# Reading a nanobody interface on a Rieske domain

The target is a Rieske domain-containing protein from Cuniculiplasma, possibly a single domain of a longer chain. The site combines several loops with neighbouring strands, offering hydrophobic side chains, histidines and charges of both signs. Our binder is a 116-residue nanobody (VHH).

Target sequence: MISVHNDGFDSKDRKRVQLDGEDITILKQNGKYFAFESKCPHKGGPLFLCRTLSDDRIMCPSHHIIFNLNNGDVLENPIPKTMGDYANCSKLKTYEVKINGEELEIIV

Starting nanobody: QVQLQESGGGLVQAGGSLRLSCVASGRSISDDVMVWFRQAPGKERKFVAAIWDDITYYAESVKGRFTISRDNAKNTVHLQMNSLKPEDTAVYYCHSSDFERREHYWGKGTQVTVSS

Co-folded model of the target and the binder:
Amino acid sequence: MISVHNDGFDSKDRKRVQLDGEDITILKQNGKYFAFESKCPHKGGPLFLCRTLSDDRIMCPSHHIIFNLNNGDVLENPIPKTMGDYANCSKLKTYEVKINGEELEIIV
Amino acid sequence: QVQLQESGGGLVQAGGSLRLSCVASGRSISDDVMVWFRQAPGKERKFVAAIWDDITYYAESVKGRFTISRDNAKNTVHLQMNSLKPEDTAVYYCHSSDFERREHYWGKGTQVTVSS
């Protein structure tokens, strides 16, 4: 479990936590907190710079793969299947977030 | 529709500095996520730094030594590289991402070589 202050979010409502070998993005949206790995599971793109979409989805800036924030499923992968294994993208690692006063607790 | 051209690479001794530029043409990149990647011979392309609006992000290996910045008036992104190490030797690529259009583009790369 990692504990961080519930403040210091940037102008896109993100906070990045690099602690104990973890690189986690916390996203605040619509009164909810989401936590996920900061590097895109496809090829390590900067997922903390994702675009938020409706229905708790995010889009990675590198190749525009769309993930479900609630469970990490790949919802859309626009990379052509003709690119073979390069097109493969594993599930996004997500984490449970609990609010404890002025702290956020990330369940790793 | 977007063309990216990197410049500013070259040969430098360890401890030296270089400033890379990535000039975009075709449209404004002021709303894009702009990323620098690098690729050493025989290795995968790796993330270096990114800028989106006022947010910057750095790979741990370059944090404190490299600074990414954007000049929207010149449609240009820069990477200031200080305290260079031989491990920084790579081809550096500029990448742009437009979420609305769902387009992304790569530059051709610029070689950075850091000697002992």
């Amino acid at each position: 479990m990692i504990s961080v202050h519930n403040d210091g979010f940037d102008s896109k409502d993100r906070k990045r936590v690099q602690l104990d070998g973890e690189d986690i993005t916390i996203l605040k949206q619509n009164g909810k907190y989401f936590a996920f790995e900061s590097k895109c599971p496809h090829k390590g793109g900067p997922l903390f710079l994702c675009r938020t979409l409706s229905d708790d989805r995010i889009m990675c800036p590198s190749h525009h793969i769309i993930f479900n924030l609630n469970n990490g499923d790949v919802l859309e992968n626009p990379i052509p299947k003709t690119m073979g294994d390069y097109a493969n993208c594993s599930k996004l690692k997500t984490y449970e977030v609990k609010i404890n006063g002025e702290e956020l607790e990330i369940i790793v | 529709q977007v063309q990216l051209q990197e410049s500013g690479g070259g040969l430098v001794q360890a401890g030296g500095s270089l400033r890379l530029s990535c000039v975009a043409s075709g449209r404004s990149i002021s709303d894009d996520v702009m990323v620098w990647f690098r690729q050493a011979p025989g290795k995968e392309r790796k993330f270096v730094a990114a800028i989106w609006d006022d947010i910057t992000y750095y790979a741990e290996s370059v944090k404190g030594r490299f600074t990414i910045s954007r000049d929207n008036a010149k449609n240009t992104v820069h990477l200031q590289m200080n305290s260079l190490k031989p491990e920084d030797t790579a081809v550096y690529y500029c990448h742009s991402s437009d979420f609305e259009r769902r387009e992304h583009y790569w530059g051709k790369g610029t070689q950075v070589t850091v000697s002992s």

Every structure and outcome here is a model's prediction, untested by experiment. Numbering is sequential along each chain, with no antibody scheme. Each mutant carries one swap in the binder and is compared with the current lead, the best design up to that point.

## CDR2 and the middle of CDR3

Ile55, in CDR2, rests against the target's Asp10 and Lys12. Would you expect p.Ile55Gly to improve, impair or maintain binding? It likely improves it greatly, and this mutant becomes the current lead.

Gly55 makes no lasting contact. Elsewhere, the binder's Phe37 gains contact with target Pro46, and its His104 packs against target Ser62 and hydrogen-bonds to that backbone, while its Tyr57 leaves target Arg16. Removing a greasy branch from between charged residues may let the nanobody settle differently.

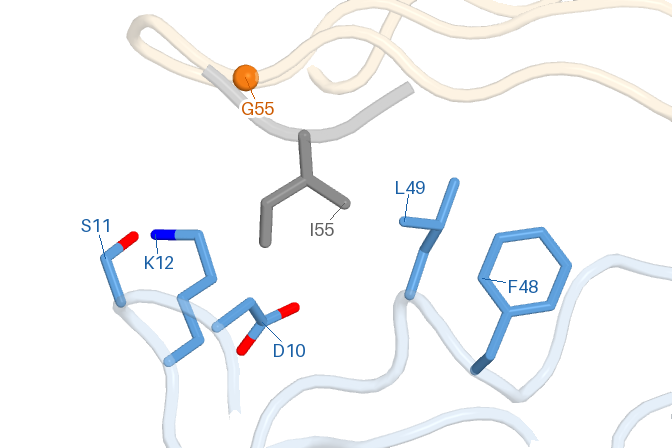
The p.Ile55Gly swap beside target Asp10, Ser11, Lys12, Phe48 and Leu49, with the old side chain gray, the new residue orange and the target blue. Dashes in these pictures mark polar contacts in a single prediction; a bond that most other predictions lack is treated as absent in the text.

Asp98, in CDR3, only grazes the target's His64. Does p.Asp98Asn leave the target more firmly bound? Yes, more firmly in the prediction, so we carry it forward. Asn98 is just as peripheral, and contacts do not explain the gain. Shedding a negative charge while keeping the shape may help.

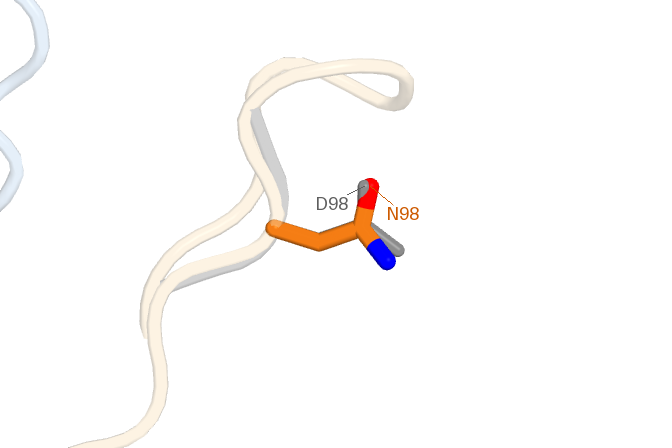
The p.Asp98Asn swap, with no target residue near enough to draw.

Back in CDR2, Tyr57 now lies against the target's Phe48 and Leu49. Is p.Tyr57His positive, negative or null for predicted affinity? Strongly negative, most likely. The mutant has no reliable pose, so we cannot read its contacts. A smaller, more polar ring probably covers this hydrophobic patch poorly.

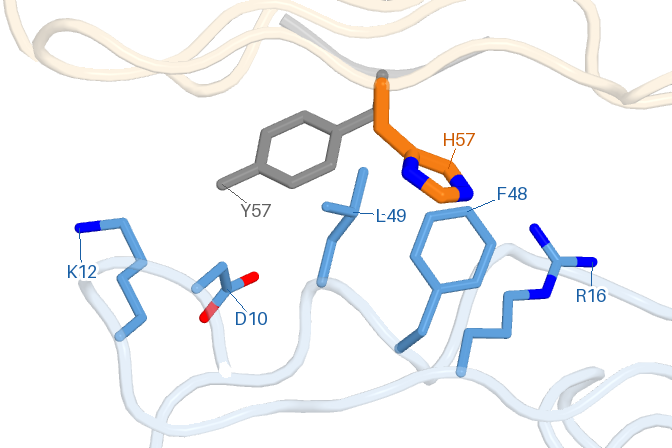
The p.Tyr57His mutant laid onto the earlier design's pose, beside target Asp10, Lys12, Arg16, Phe48 and Leu49.

Asp53, also in CDR2, forms a salt bridge with the target's Lys12. Is the p.Asp53Met mutant a stronger binder? No, it is predicted to be much weaker. Met53 hardly reaches the lysine, and the binder's Trp52 loses contact with target Cys50. The charge pair may both attract the target and position the loop.

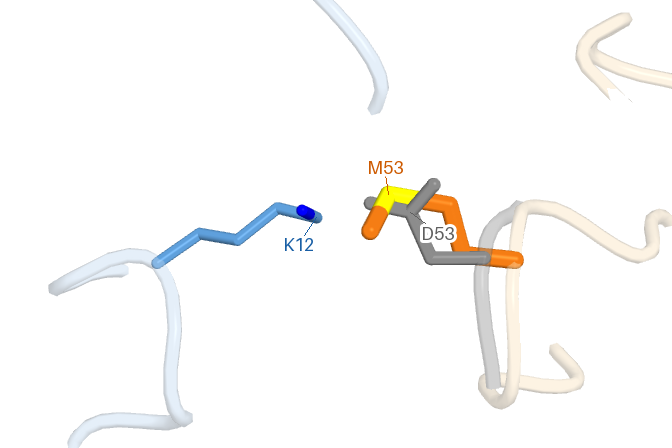
The p.Asp53Met swap beside target Lys12.

Phe99, in CDR3, nestles among the target's Cys50, Arg51, Met59, Pro61 and His64. What is your estimate for p.Phe99Met: improved, impaired or unchanged binding? Likely much impaired. Methionine keeps these neighbours except His64, and the binder's His104 stops packing against target Ser62. A flexible chain seems a poor substitute for a broad, flat ring.

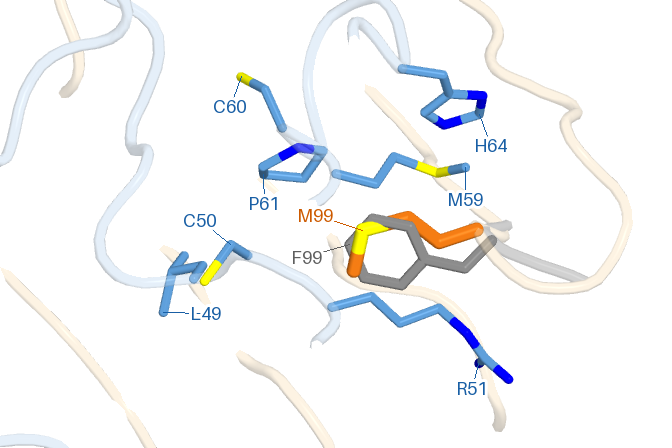
The p.Phe99Met swap among target Leu49, Cys50, Arg51, Met59, Cys60, Pro61 and His64.

## CDR3 beside the target's Met59 and Glu76

The binder's Arg102 leans on the target's Met59 and His64 and forms a salt bridge with its Glu76. Do you think p.Arg102Met holds the target more firmly? No, far less firmly, the model predicts. Met102 preserves both packing contacts but cannot pair with the glutamate, which suggests that arginine's charged tip matters.

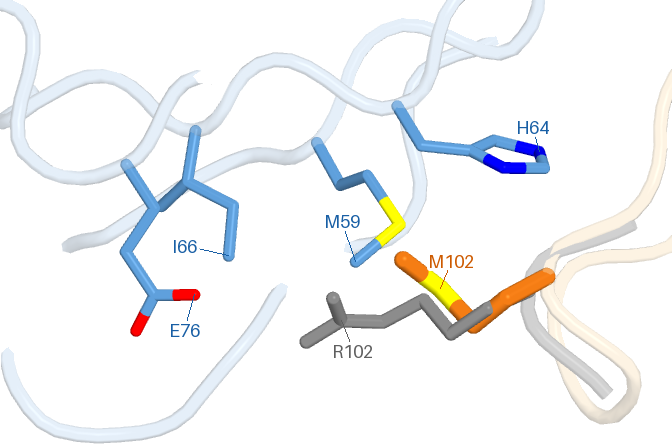
The p.Arg102Met swap near target Met59, His64, Ile66 and Glu76.

Starting from that same arginine and its contacts, how would you rate p.Arg102Val for affinity? Very negative, in the prediction. No dependable pose emerges. Valine has neither arginine's charge nor its reach, and both losses may contribute.

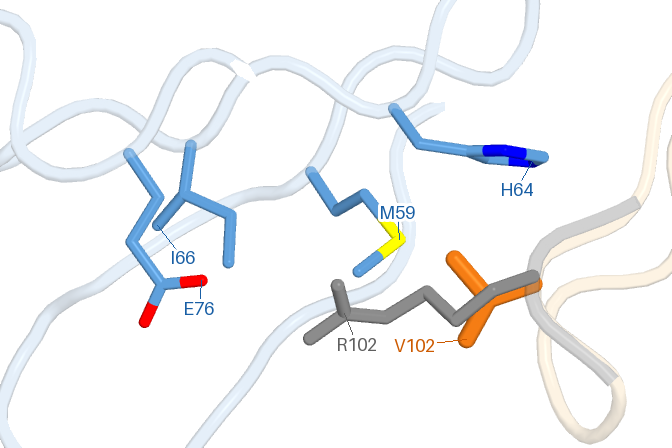
The p.Arg102Val swap near target Met59, His64, Ile66 and Glu76.

Does p.Arg102Leu, replacing the same salt-bridging residue, make a stronger binder? No, it is predicted to be weaker, though the drop is smaller than with methionine or valine. Leu102 still touches target Met59 and His64, and the contacts do not explain why it fares better than methionine. All three replacements lack the positive charge, plausibly their shared handicap, so arginine stays.

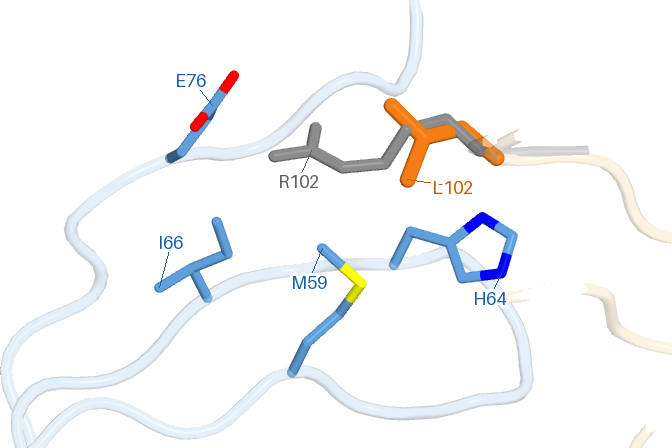
The p.Arg102Leu swap near target Met59, His64, Ile66 and Glu76.

## The target's histidine loop and hydrophobic patches

His104, in CDR3, packs against the target's Ser62, His63 and His64 and hydrogen-bonds to the Ser62 backbone. Should p.His104Ile improve, impair or maintain binding? It likely improves it, giving us a new current lead.

Ile104 gives up Ser62, hydrogen bond included, but stays against both histidines, and the binder's Val33 gains contact with target Pro61. A nonpolar side chain may suit these ring faces well enough to outweigh the lost bond, particularly since a polar group must shed water to form one.

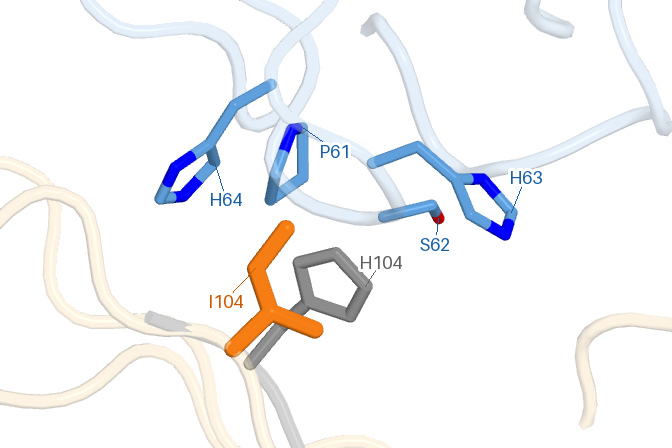
The p.His104Ile swap beside target Pro61, Ser62, His63 and His64.

Ser97, in CDR3, touches the target's Pro61 and hydrogen-bonds to both that residue's backbone and His64. Is the target held more firmly after p.Ser97Thr? No, the modelled hold is far weaker. Threonine keeps all of serine's contacts, but the binder's Val33 loses target Pro61, and its His95 loses both packing and a backbone hydrogen bond with target Ser62. The extra methyl group probably crowds a tight spot and displaces its neighbours.

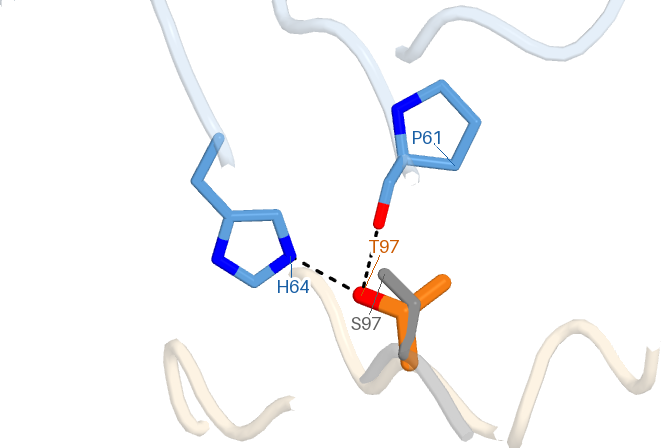
The p.Ser97Thr swap beside target Pro61 and His64.

Consider again the binder's Tyr57, lying on target Phe48 and Leu49. Would you call p.Tyr57Ser positive, negative or null for predicted affinity? Sharply negative, most likely, and the pose is too uncertain to interpret. Serine offers a hydroxyl without a ring. Together with the histidine mutant, this suggests that the patch needs tyrosine's large aromatic surface.

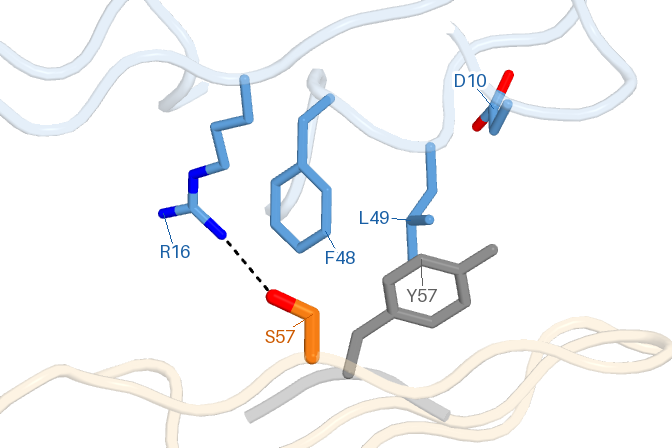
The p.Tyr57Ser swap near target Asp10, Arg16, Phe48 and Leu49.

The binder's Phe99 still occupies the space between target Cys50, Arg51, Met59, Pro61 and His64. Does p.Phe99Leu bind more strongly? No, it is expected to bind much more weakly, and the model cannot place it with confidence. Leucine and methionine are both hydrophobic, so greasiness alone appears insufficient: the ring's size and shape probably count.

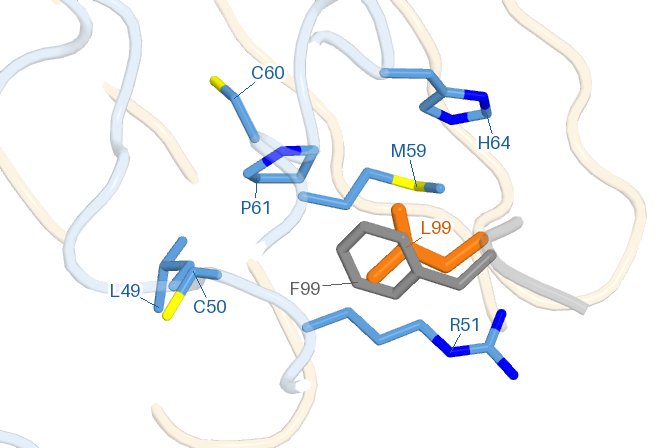
The p.Phe99Leu swap among target Leu49, Cys50, Arg51, Met59, Cys60, Pro61 and His64.

## CDR3 around the target's His64 and Arg51

The binder's Glu103 just brushes the target's His64. Do you expect binding to improve, suffer or hold steady with p.Glu103His? It likely suffers. His103 is equally marginal, so the contacts offer no explanation. Notice that removing a negative charge, favourable at binder position 98, is no general recipe.

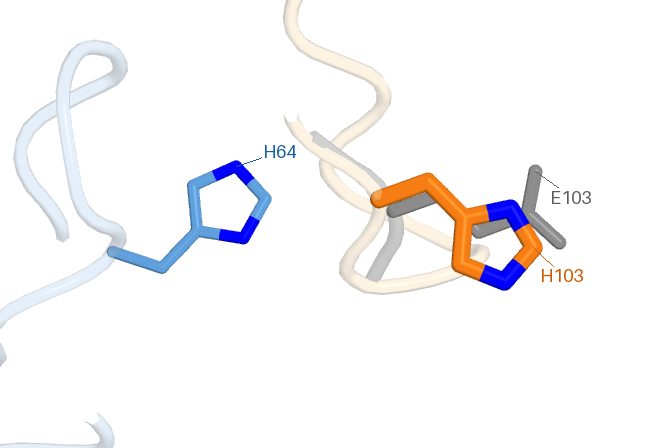
The p.Glu103His swap beside target His64.

The binder's Ile104 sits against the target's His63 and His64. Would its isomer, through p.Ile104Leu, grip the target more firmly? No, less firmly, according to the prediction. Leu104 keeps both histidines and even adds target Ser62, so touching more residues need not help. Isoleucine's branch near the backbone may fit better or steady the loop.

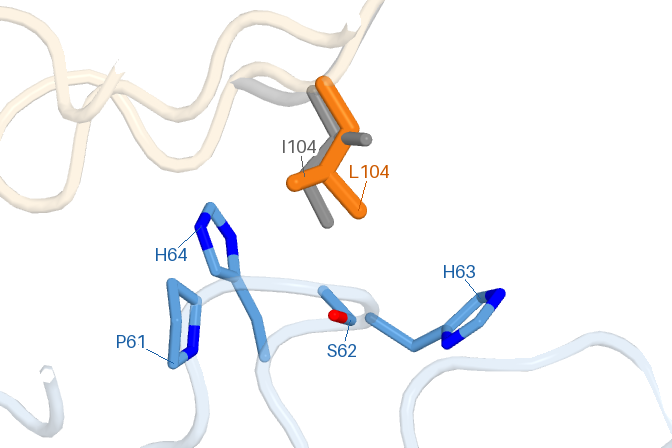
The p.Ile104Leu swap beside target Pro61, Ser62, His63 and His64.

The binder's Asn98 makes only glancing contact with target His64. What is your rating of p.Asn98Arg for affinity: positive, negative or null? The prediction is heavily negative. Arg98 also scarcely meets the histidine, leaving the loss unexplained by contacts. Since neutral asparagine outranks both aspartate and arginine, this position may prefer a compact, uncharged residue.

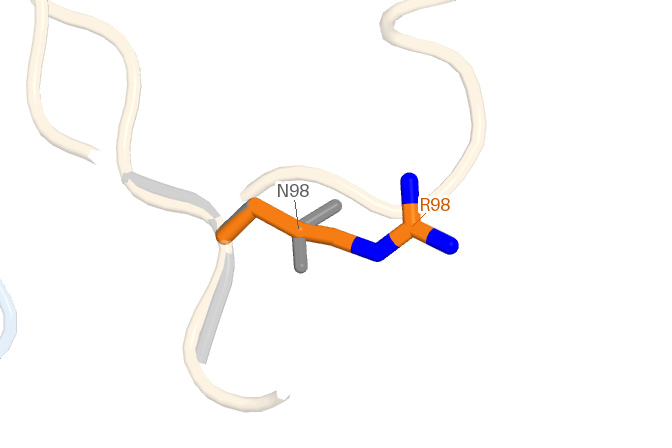
The p.Asn98Arg swap, with no target residue near enough to draw.

Glu100, in CDR3, forms a salt bridge with the target's Arg51. Is the p.Glu100Trp mutant a stronger binder? No, a far weaker one in the model. Trp100 lies against the arginine, but the charge pair is gone. Aromatic rings can interact well with arginine, yet here that apparently does not make up for the carboxylate.

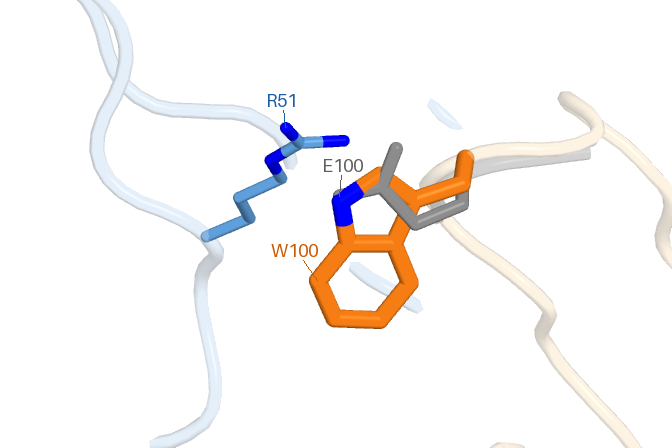
The p.Glu100Trp swap beside target Arg51.

## The whole interface

The best design overall combines p.Ile55Gly, p.Asp98Asn and p.His104Ile. It ranks far above the starting nanobody in the predictions, and its interface is modelled with confidence.

Final nanobody: QVQLQESGGGLVQAGGSLRLSCVASGRSISDDVMVWFRQAPGKERKFVAAIWDDGTYYAESVKGRFTISRDNAKNTVHLQMNSLKPEDTAVYYCHSSNFERREIYWGKGTQVTVSS

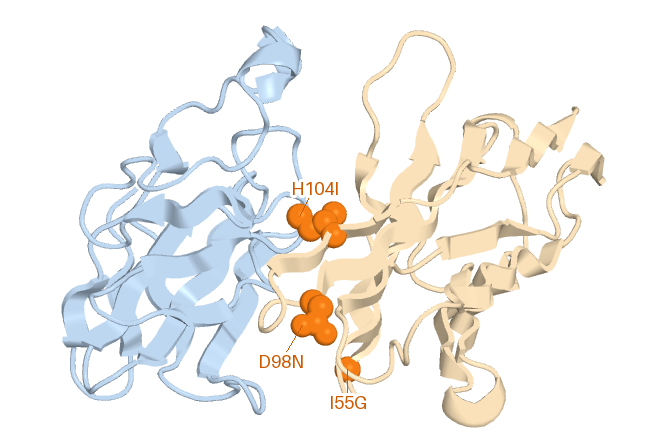
The final complex, with the target pale blue, the binder pale orange and the side chains that differ from the start as orange spheres.

So what does this target want? The predictions favor large aromatic residues on its hydrophobic patches: binder Tyr57 over target Phe48 and Leu49, and binder Phe99 in the cluster around target Met59 and Pro61. Along the target's histidine loop, they favor a small hydrogen-bonding serine at binder position 97 and isoleucine at 104.

They also favor complementary charges, with binder Asp53 facing target Lys12 and binder Glu100 facing target Arg51. Arginine is preferred at binder position 102, although the final model retains only its packing on target Met59, making the salt bridge to Glu76 a less certain explanation.

Other binder residues contribute contacts but are never swapped, so their preferences remain open. Val33 meets target Pro61, framework Phe37 and Phe47 meet target Pro46, Trp52 meets target Lys12 and Leu49, and His95 hydrogen-bonds to the target's Ser62 backbone.

At the binder's margins, the predictions favor glycine at 55, asparagine at 98 and keeping glutamate at 103. They argue against shrinking the aromatic residues at 57 and 99, adding bulk at 97, putting a charge at 98, or trading the charged residues at 53, 100 and 102 for hydrophobic ones.